The starting design is a 64-residue minibinder with three helices, set against a STAS/SEC14 domain-containing protein from Micrococcaceae.

Target: METLIIDGGKGTLDLRRDGILYLFWQPGVGLEEADIQAAMALVNDVCHGRGRPLLVEMTGVKTVSHAGRAAFSNPSAASRIALLGSNPVDRVLADFRGPNTHPCPTRFFTDKCEAVDWLLQDAAGAR

Starting binder: SYAYQIIGKLKYLAREHPQDAYYLRRIARTIEDLIAAGVPLTEDRLYEILIEGREVLEAARAAQ

Predicted starting complex, target first:
Amino acid sequence: METLIIDGGKGTLDLRRDGILYLFWQPGVGLEEADIQAAMALVNDVCHGRGRPLLVEMTGVKTVSHAGRAAFSNPSAASRIALLGSNPVDRVLADFRGPNTHPCPTRFFTDKCEAVDWLLQDAAGAR
Amino acid sequence: SYAYQIIGKLKYLAREHPQDAYYLRRIARTIEDLIAAGVPLTEDRLYEILIEGREVLEAARAAQ
């Protein structure tokens, strides 16, 4: 799959060879509801109704609006979400929630290899 | 409460991230001070405090 540009131009979506979706937000962006909705629409389109693990590169994300944060709780085709960043405040933000938070298991990582390993744990290739 | 859960997480992370600990504890103290002053803390307000603290931490790292 070629790199897809998220509507609004703030990020990209790639499908890795291992089946992980890679969502990259450009450094310095503020994310609005429309940005989160556009990203999730691309994820859902690429998944074709099948859940895939999602790696989100969020190191440079400056803000997420209130409406954008609420949109993150919407149903998604992602089976697991790994948030990749370098700032420990982002771990608190990843757990930031209402009563029934993320649509799927979501964890924060600072190491890409650990994030990938965690995302692939649920991909039971063994039959 | 939710605010106290966030304070606890920040203090826990300050122990795990000693280089960032001053800034993480500073965010926690900001929340604690607002609670002590009787200021209502909505989720949006807590989110804003976290984002501002995140930006301060990033600026401090860049100054090193």

The binder's third helix lies along the target's Val89, Val92, Leu93 and Phe96, with polar contacts on either side. Its first helix also reaches Val92 and Phe96, and its second meets the target's Pro88. Every structure and outcome here is computed, and none has been checked by experiment.

Each mutant is built from the best design so far, called the reference. All replacements are in the binder, and target residues are identified as such.

Problem: Should I prioritize a mutant with isoleucine in place of Leu50 and methionine in place of Arg54?

Solution: No, predicted binding falls sharply, and no reliable pose emerges. In the reference, Leu50 rests on the target's hydrophobic patch, while Arg54 forms a salt bridge with target Asp90 and hydrogen-bonds to nearby backbone. Methionine's side chain can do neither, and isoleucine branches differently from leucine, so either could be responsible.

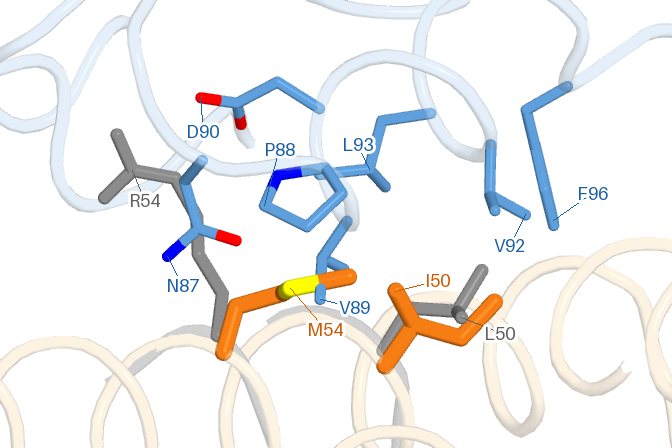
Met54 and Ile50 overlaid on the reference pose near target Asp90, Leu93 and Phe96, with old side chains gray, new ones orange and target residues blue. In every panel, a dashed line is a polar contact in that particular model; the description keeps to bonds found in a majority of the models.

Problem: With tyrosine in place of Ile6, leucine in place of Ile27 and alanine in place of Leu50, binding stays about equal. True or false?

Solution: False; the mutant is predicted to bind far worse, and its placement is uncertain. Alanine probably leaves a gap where Leu50 covers target Val89, Val92, Leu93 and Phe96. Tyrosine may also crowd Ile6's spot on target Phe96, whereas Ile27 only grazes target Val89.

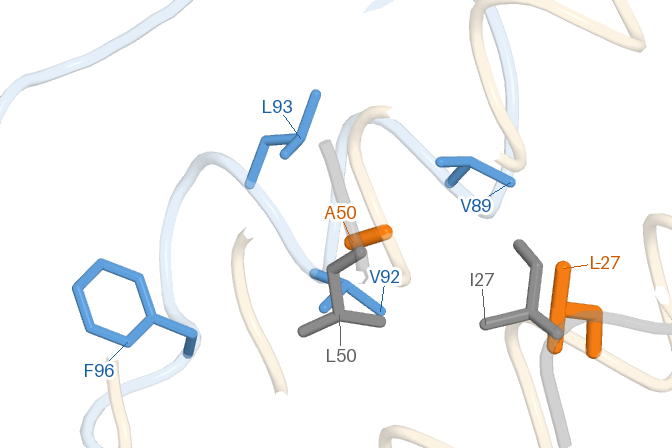
Ala50 and Leu27 with target Val89, Val92, Leu93 and Phe96.

Problem: Does the binder do better with alanine in place of Tyr2, threonine in place of Leu24 and histidine in place of Arg54?

Solution: No, it is predicted to do much worse, with no dependable pose. Smaller side chains offer less to target Phe96 and Arg97 at position 2, and to target Pro88 at 24. Histidine, short and mostly neutral, is unlikely to reproduce Arg54's salt bridge.

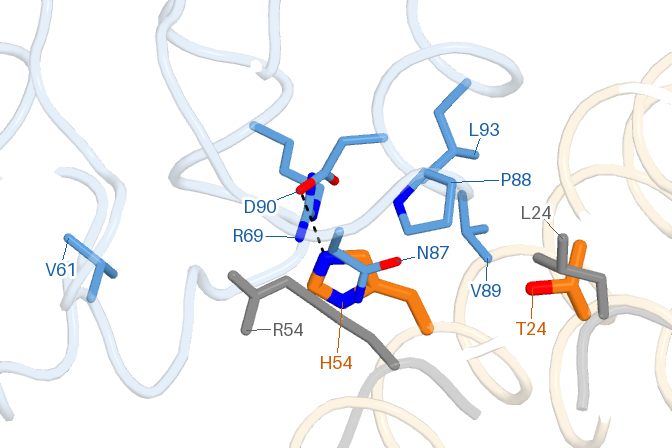
His54 and Thr24 with target Pro88, Val89 and Asp90.

Problem: How does a mutant with glutamate in place of Arg54 and aspartate in place of Glu55 compare with the reference?

Solution: Its modelled binding is far weaker, and it cannot be placed with confidence. Glu55 only brushes target Lys62 and Thr63, so the likelier cause is the charge reversal at 54, opposite target Asp90.

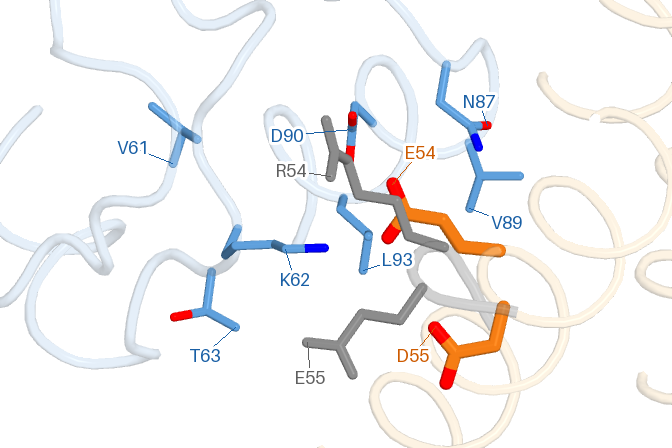
Glu54 and Asp55 with target Lys62, Thr63 and Asp90.

Problem: Would glutamate in place of both Tyr2 and Ile6, with threonine in place of Arg54, help or hurt?

Solution: It is predicted to hurt badly, leaving the pose unresolved. Acids are poor substitutes for side chains lying against the ring of target Phe96, and threonine lacks arginine's reach and charge. Their separate effects are unknown.

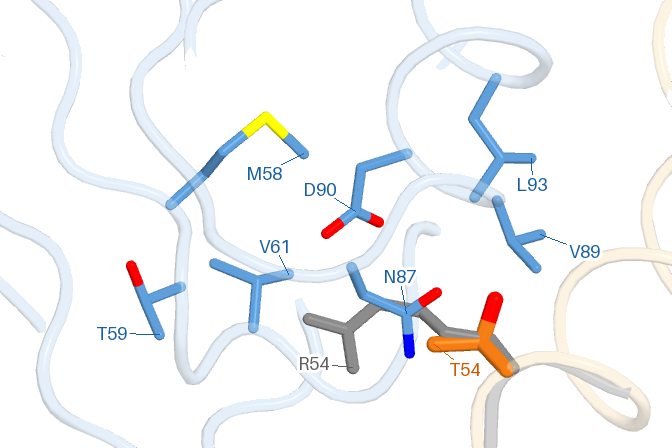
Thr54 overlaid on the reference pose near target Thr59, Val61 and Asp90.

Problem: Is glutamate in place of Leu24, with aspartate in place of Glu43, worth prioritizing?

Solution: No, computed binding drops steeply, without a trustworthy pose. Leu24 lies on target Pro88, a nonpolar ring ill suited to a charged partner. Aspartate keeps Glu43's charge but may be too short to lean on target Phe96.

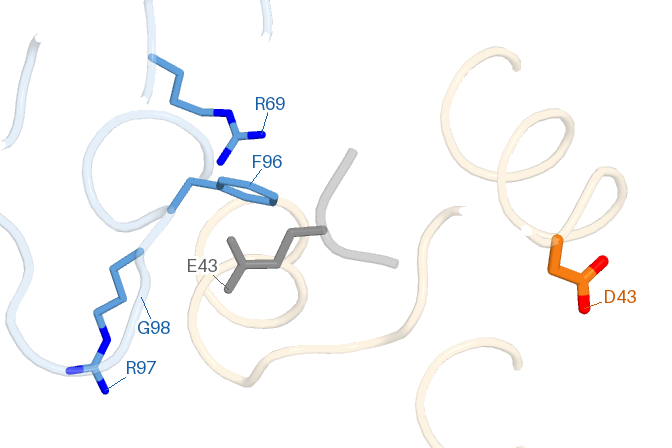
Asp43 overlaid on the reference pose near target Arg69, Phe96 and Arg97.

Problem: A mutant with leucine in place of Tyr2 and valine in place of Leu24 binds about as well as the reference. True or false?

Solution: False; it is predicted to bind better and becomes the reference. Leu2 keeps the contact with target Phe96 but gives up tyrosine's hydrogen bond to target Arg97, and Val24 still meets target Pro88. Elsewhere, Ile27 settles on target Val89 and Arg54 on target Leu93, while a few other contacts lapse. Both replacements are nonpolar, which plausibly suits these sites, but the contacts do not clearly explain the gain.

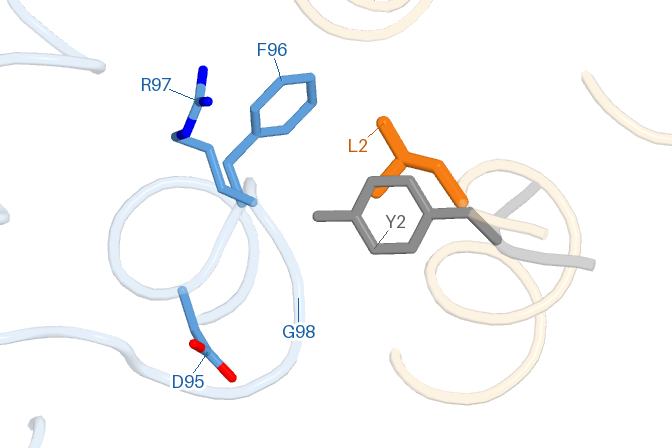
Leucine in place of Tyr2, with target Phe96 and Arg97.

Problem: Does binding improve with phenylalanine in place of Tyr47, valine in place of Glu55 and glutamine in place of Arg61?

Solution: No, the prediction is far worse, and no convincing pose is found. Phenylalanine retains the ring that meets target Arg69, Leu93 and Phe96, but has no hydroxyl for the backbone of target Val64. Arg61's hydrogen bond to the backbone of target Ser86 is also at risk, while Glu55 has little contact to lose.

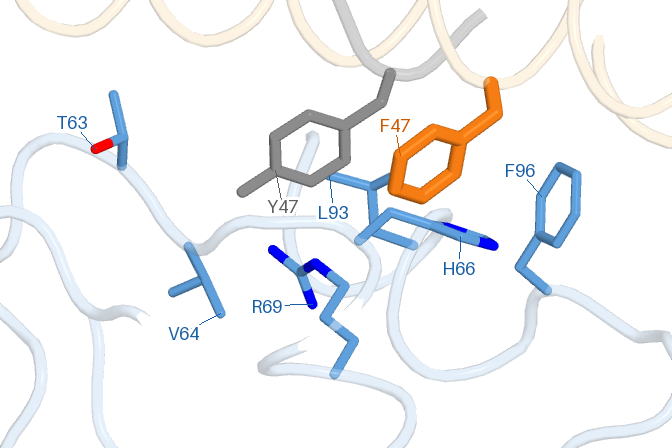
Phe47 with target Val64, Arg69, Leu93 and Phe96.

Problem: How does the binder fare with valine in place of Tyr12, leucine in place of Glu16 and asparagine in place of His17?

Solution: It is expected to bind more tightly, and all three replacements enter the reference. Positions 12 and 16 have no lasting target contact before or after, and Asn17 touches target Pro88 as histidine did. The contacts leave this improvement unexplained.

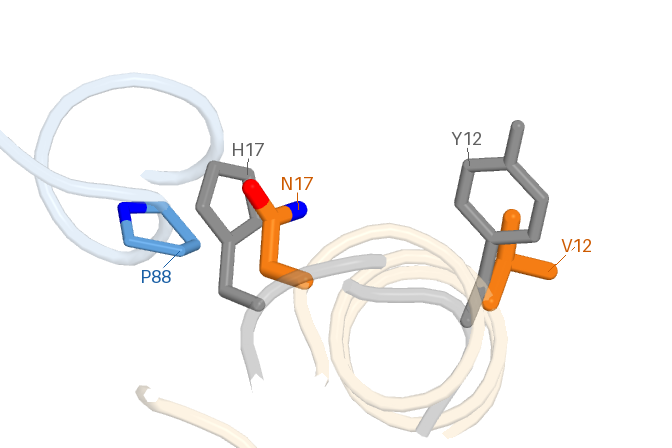
Asn17 and Val12, shown with target Pro88.

Problem: Would glutamate in place of Lys9, aspartate in place of Glu48 and glutamate in place of Val56 help or hurt?

Solution: Neither, really; predicted binding is about the same, so the reference stands. Lys9's salt bridge with target Asp95 gives way to neighbouring like charges, and positions 48 and 56 stay clear of the target. That salt bridge therefore appears dispensable.

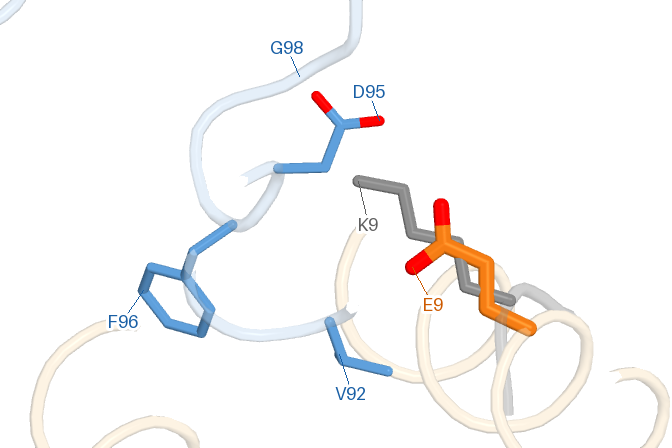
Glu9 with target Val92 and Asp95.

Problem: Should serine in place of Glu43, with isoleucine in place of Tyr47, be a priority?

Solution: No, predicted binding falls. In the current reference, Glu43 forms salt bridges with target Arg69 and Arg97, whereas serine only skims target Gly98 and Pro99. Ile47 meets target Arg97 but loses tyrosine's hydrogen bond to target Val64 and its contacts with target Arg69, Leu93 and Phe96. Both losses probably matter.

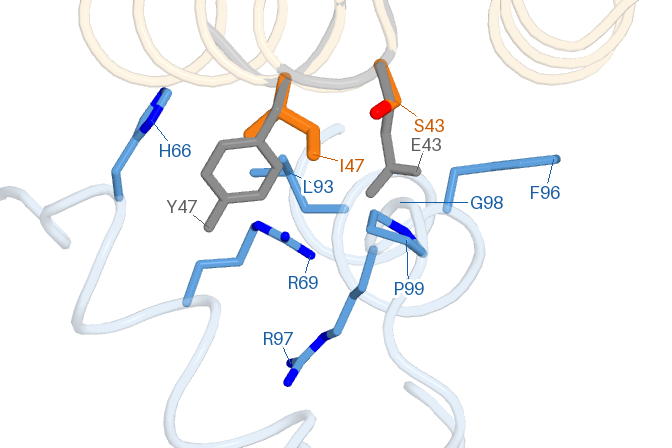
Ile47 and Ser43 near target Arg69, Phe96 and Arg97, with the reference binder overlaid on the mutant's pose.

Problem: Aspartate in place of Ile6, phenylalanine in place of Leu50 and tyrosine in place of Leu57 leave binding roughly unchanged. True or false?

Solution: False; modelled binding is far worse, with no settled pose. Aspartate brings charge to the contact with target Phe96. The larger rings may not fit where Leu50 meets the hydrophobic patch and Leu57 meets target Asn87.

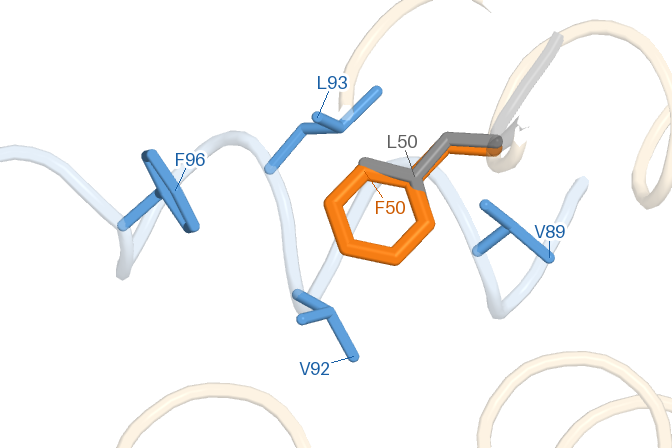
Phe50 with target Val89, Val92, Leu93 and Phe96.

Problem: Is binding better with glutamine in place of Asp44, methionine in place of Arg54 and glycine in place of Arg61?

Solution: No, it is predicted to be much worse, and the pose is in doubt. Neutral side chains cannot maintain the salt bridges from Asp44 to target Arg69 or from Arg54 to target Asp90. Glycine has no side chain to reach target Ser86 and may loosen the helix.

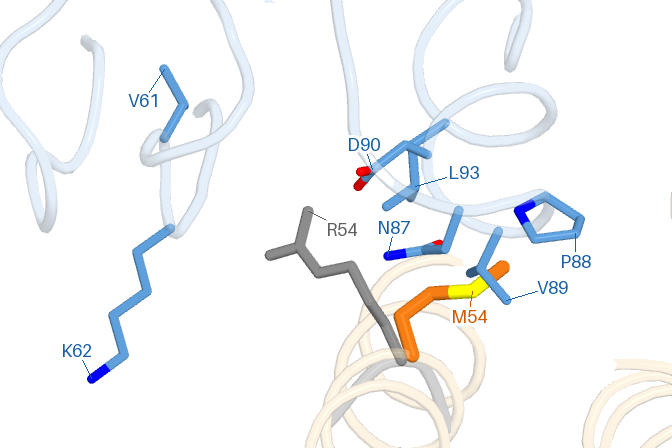
Met54 overlaid on the reference pose near target Val61, Lys62 and Asp90.

Problem: How does a mutant with tyrosine in place of Gln5, glutamine in place of Lys9 and aspartate in place of Glu48 compare?

Solution: It binds more tightly in the prediction and takes over as the reference. Gln5 had no steady contact, but Tyr5 hydrogen-bonds to target Asp95 and rests against target Gly98. Gln9 loses lysine's salt bridge and only grazes the target, while Asp48 stays apart from it. Tyrosine is the likeliest contributor, though it is not tested alone.

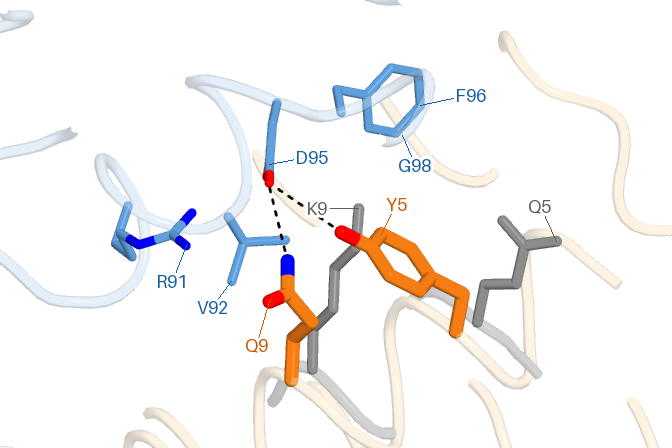
Tyr5 and Gln9 with target Val92, Asp95 and Gly98.

Problem: Would alanine in place of Ile6, glutamine in place of Arg54 and serine in place of Glu58 help or hurt?

Solution: They hurt predicted binding greatly. Ala6 scarcely reaches target Phe96. Gln54 hydrogen-bonds to target Asp90 but loses the salt bridge and the backbone bonds to target Val61 and Lys62. Ser58 keeps the hydrogen bond to target Asn87 and removes a like charge near target Asp90, which evidently does not compensate.

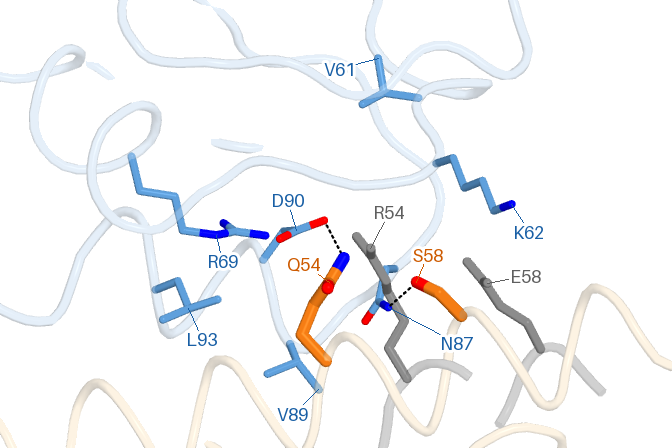
Gln54 and Ser58 with target Val61, Lys62, Asn87 and Asp90.

Problem: Should I prioritize aspartate in place of Leu13 with tyrosine in place of Glu43?

Solution: No, computed binding falls sharply. Asp13 still touches target Pro88 and turns leucine's packing on target Arg91 into a salt bridge. Tyr43 lies against target Phe96 and Arg97 but forfeits the salt bridges to target Arg69 and Arg97, and Asp44 loses target His66. The new ion pair apparently cannot offset these losses.

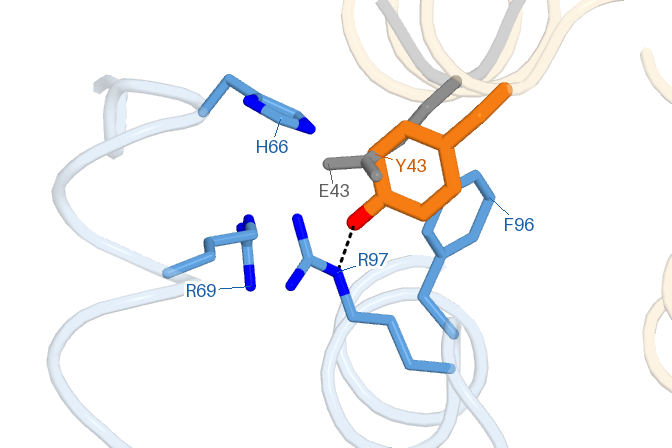
Tyr43 with target His66, Arg69, Phe96 and Arg97.

The best design is the mutant that introduces Tyr5. It carries Leu2, Tyr5, Gln9, Val12, Leu16, Asn17, Val24 and Asp48, has a confidently modelled interface, and is predicted to bind far better than the start.

Final binder: SLAYYIIGQLKVLARLNPQDAYYVRRIARTIEDLIAAGVPLTEDRLYDILIEGREVLEAARAAQ

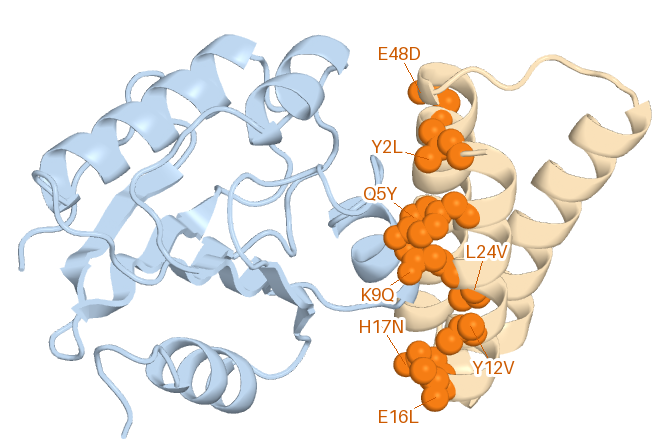
The final complex, with the target pale blue, the binder pale orange and side chains that differ from the start as orange spheres.

The predictions favor a binder that covers the target's Val89, Val92, Leu93 and Phe96 with medium-sized aliphatic side chains, notably Leu50 and Ile6, supported by Leu2, Leu10 and Leu46. Target Pro88 appears to suit nonpolar partners such as Leu13 and Val24.

Around this patch, they favor Arg54 for target Asp90 and the nearby backbone, and Tyr47 for its ring and its hydrogen bond to target Val64. They also favor Glu43 and Asp44 facing the target's arginines, and Tyr5 beside target Asp95, while position 9 needs no positive charge.

They argue against acids on the nonpolar contacts, reshaping Ile6 or Leu50, and replacing Glu43, Tyr47 or Arg54. Every mutant that alters one of those five positions fares worse, although each carries other replacements too, so the blame cannot be assigned to any one of them with certainty.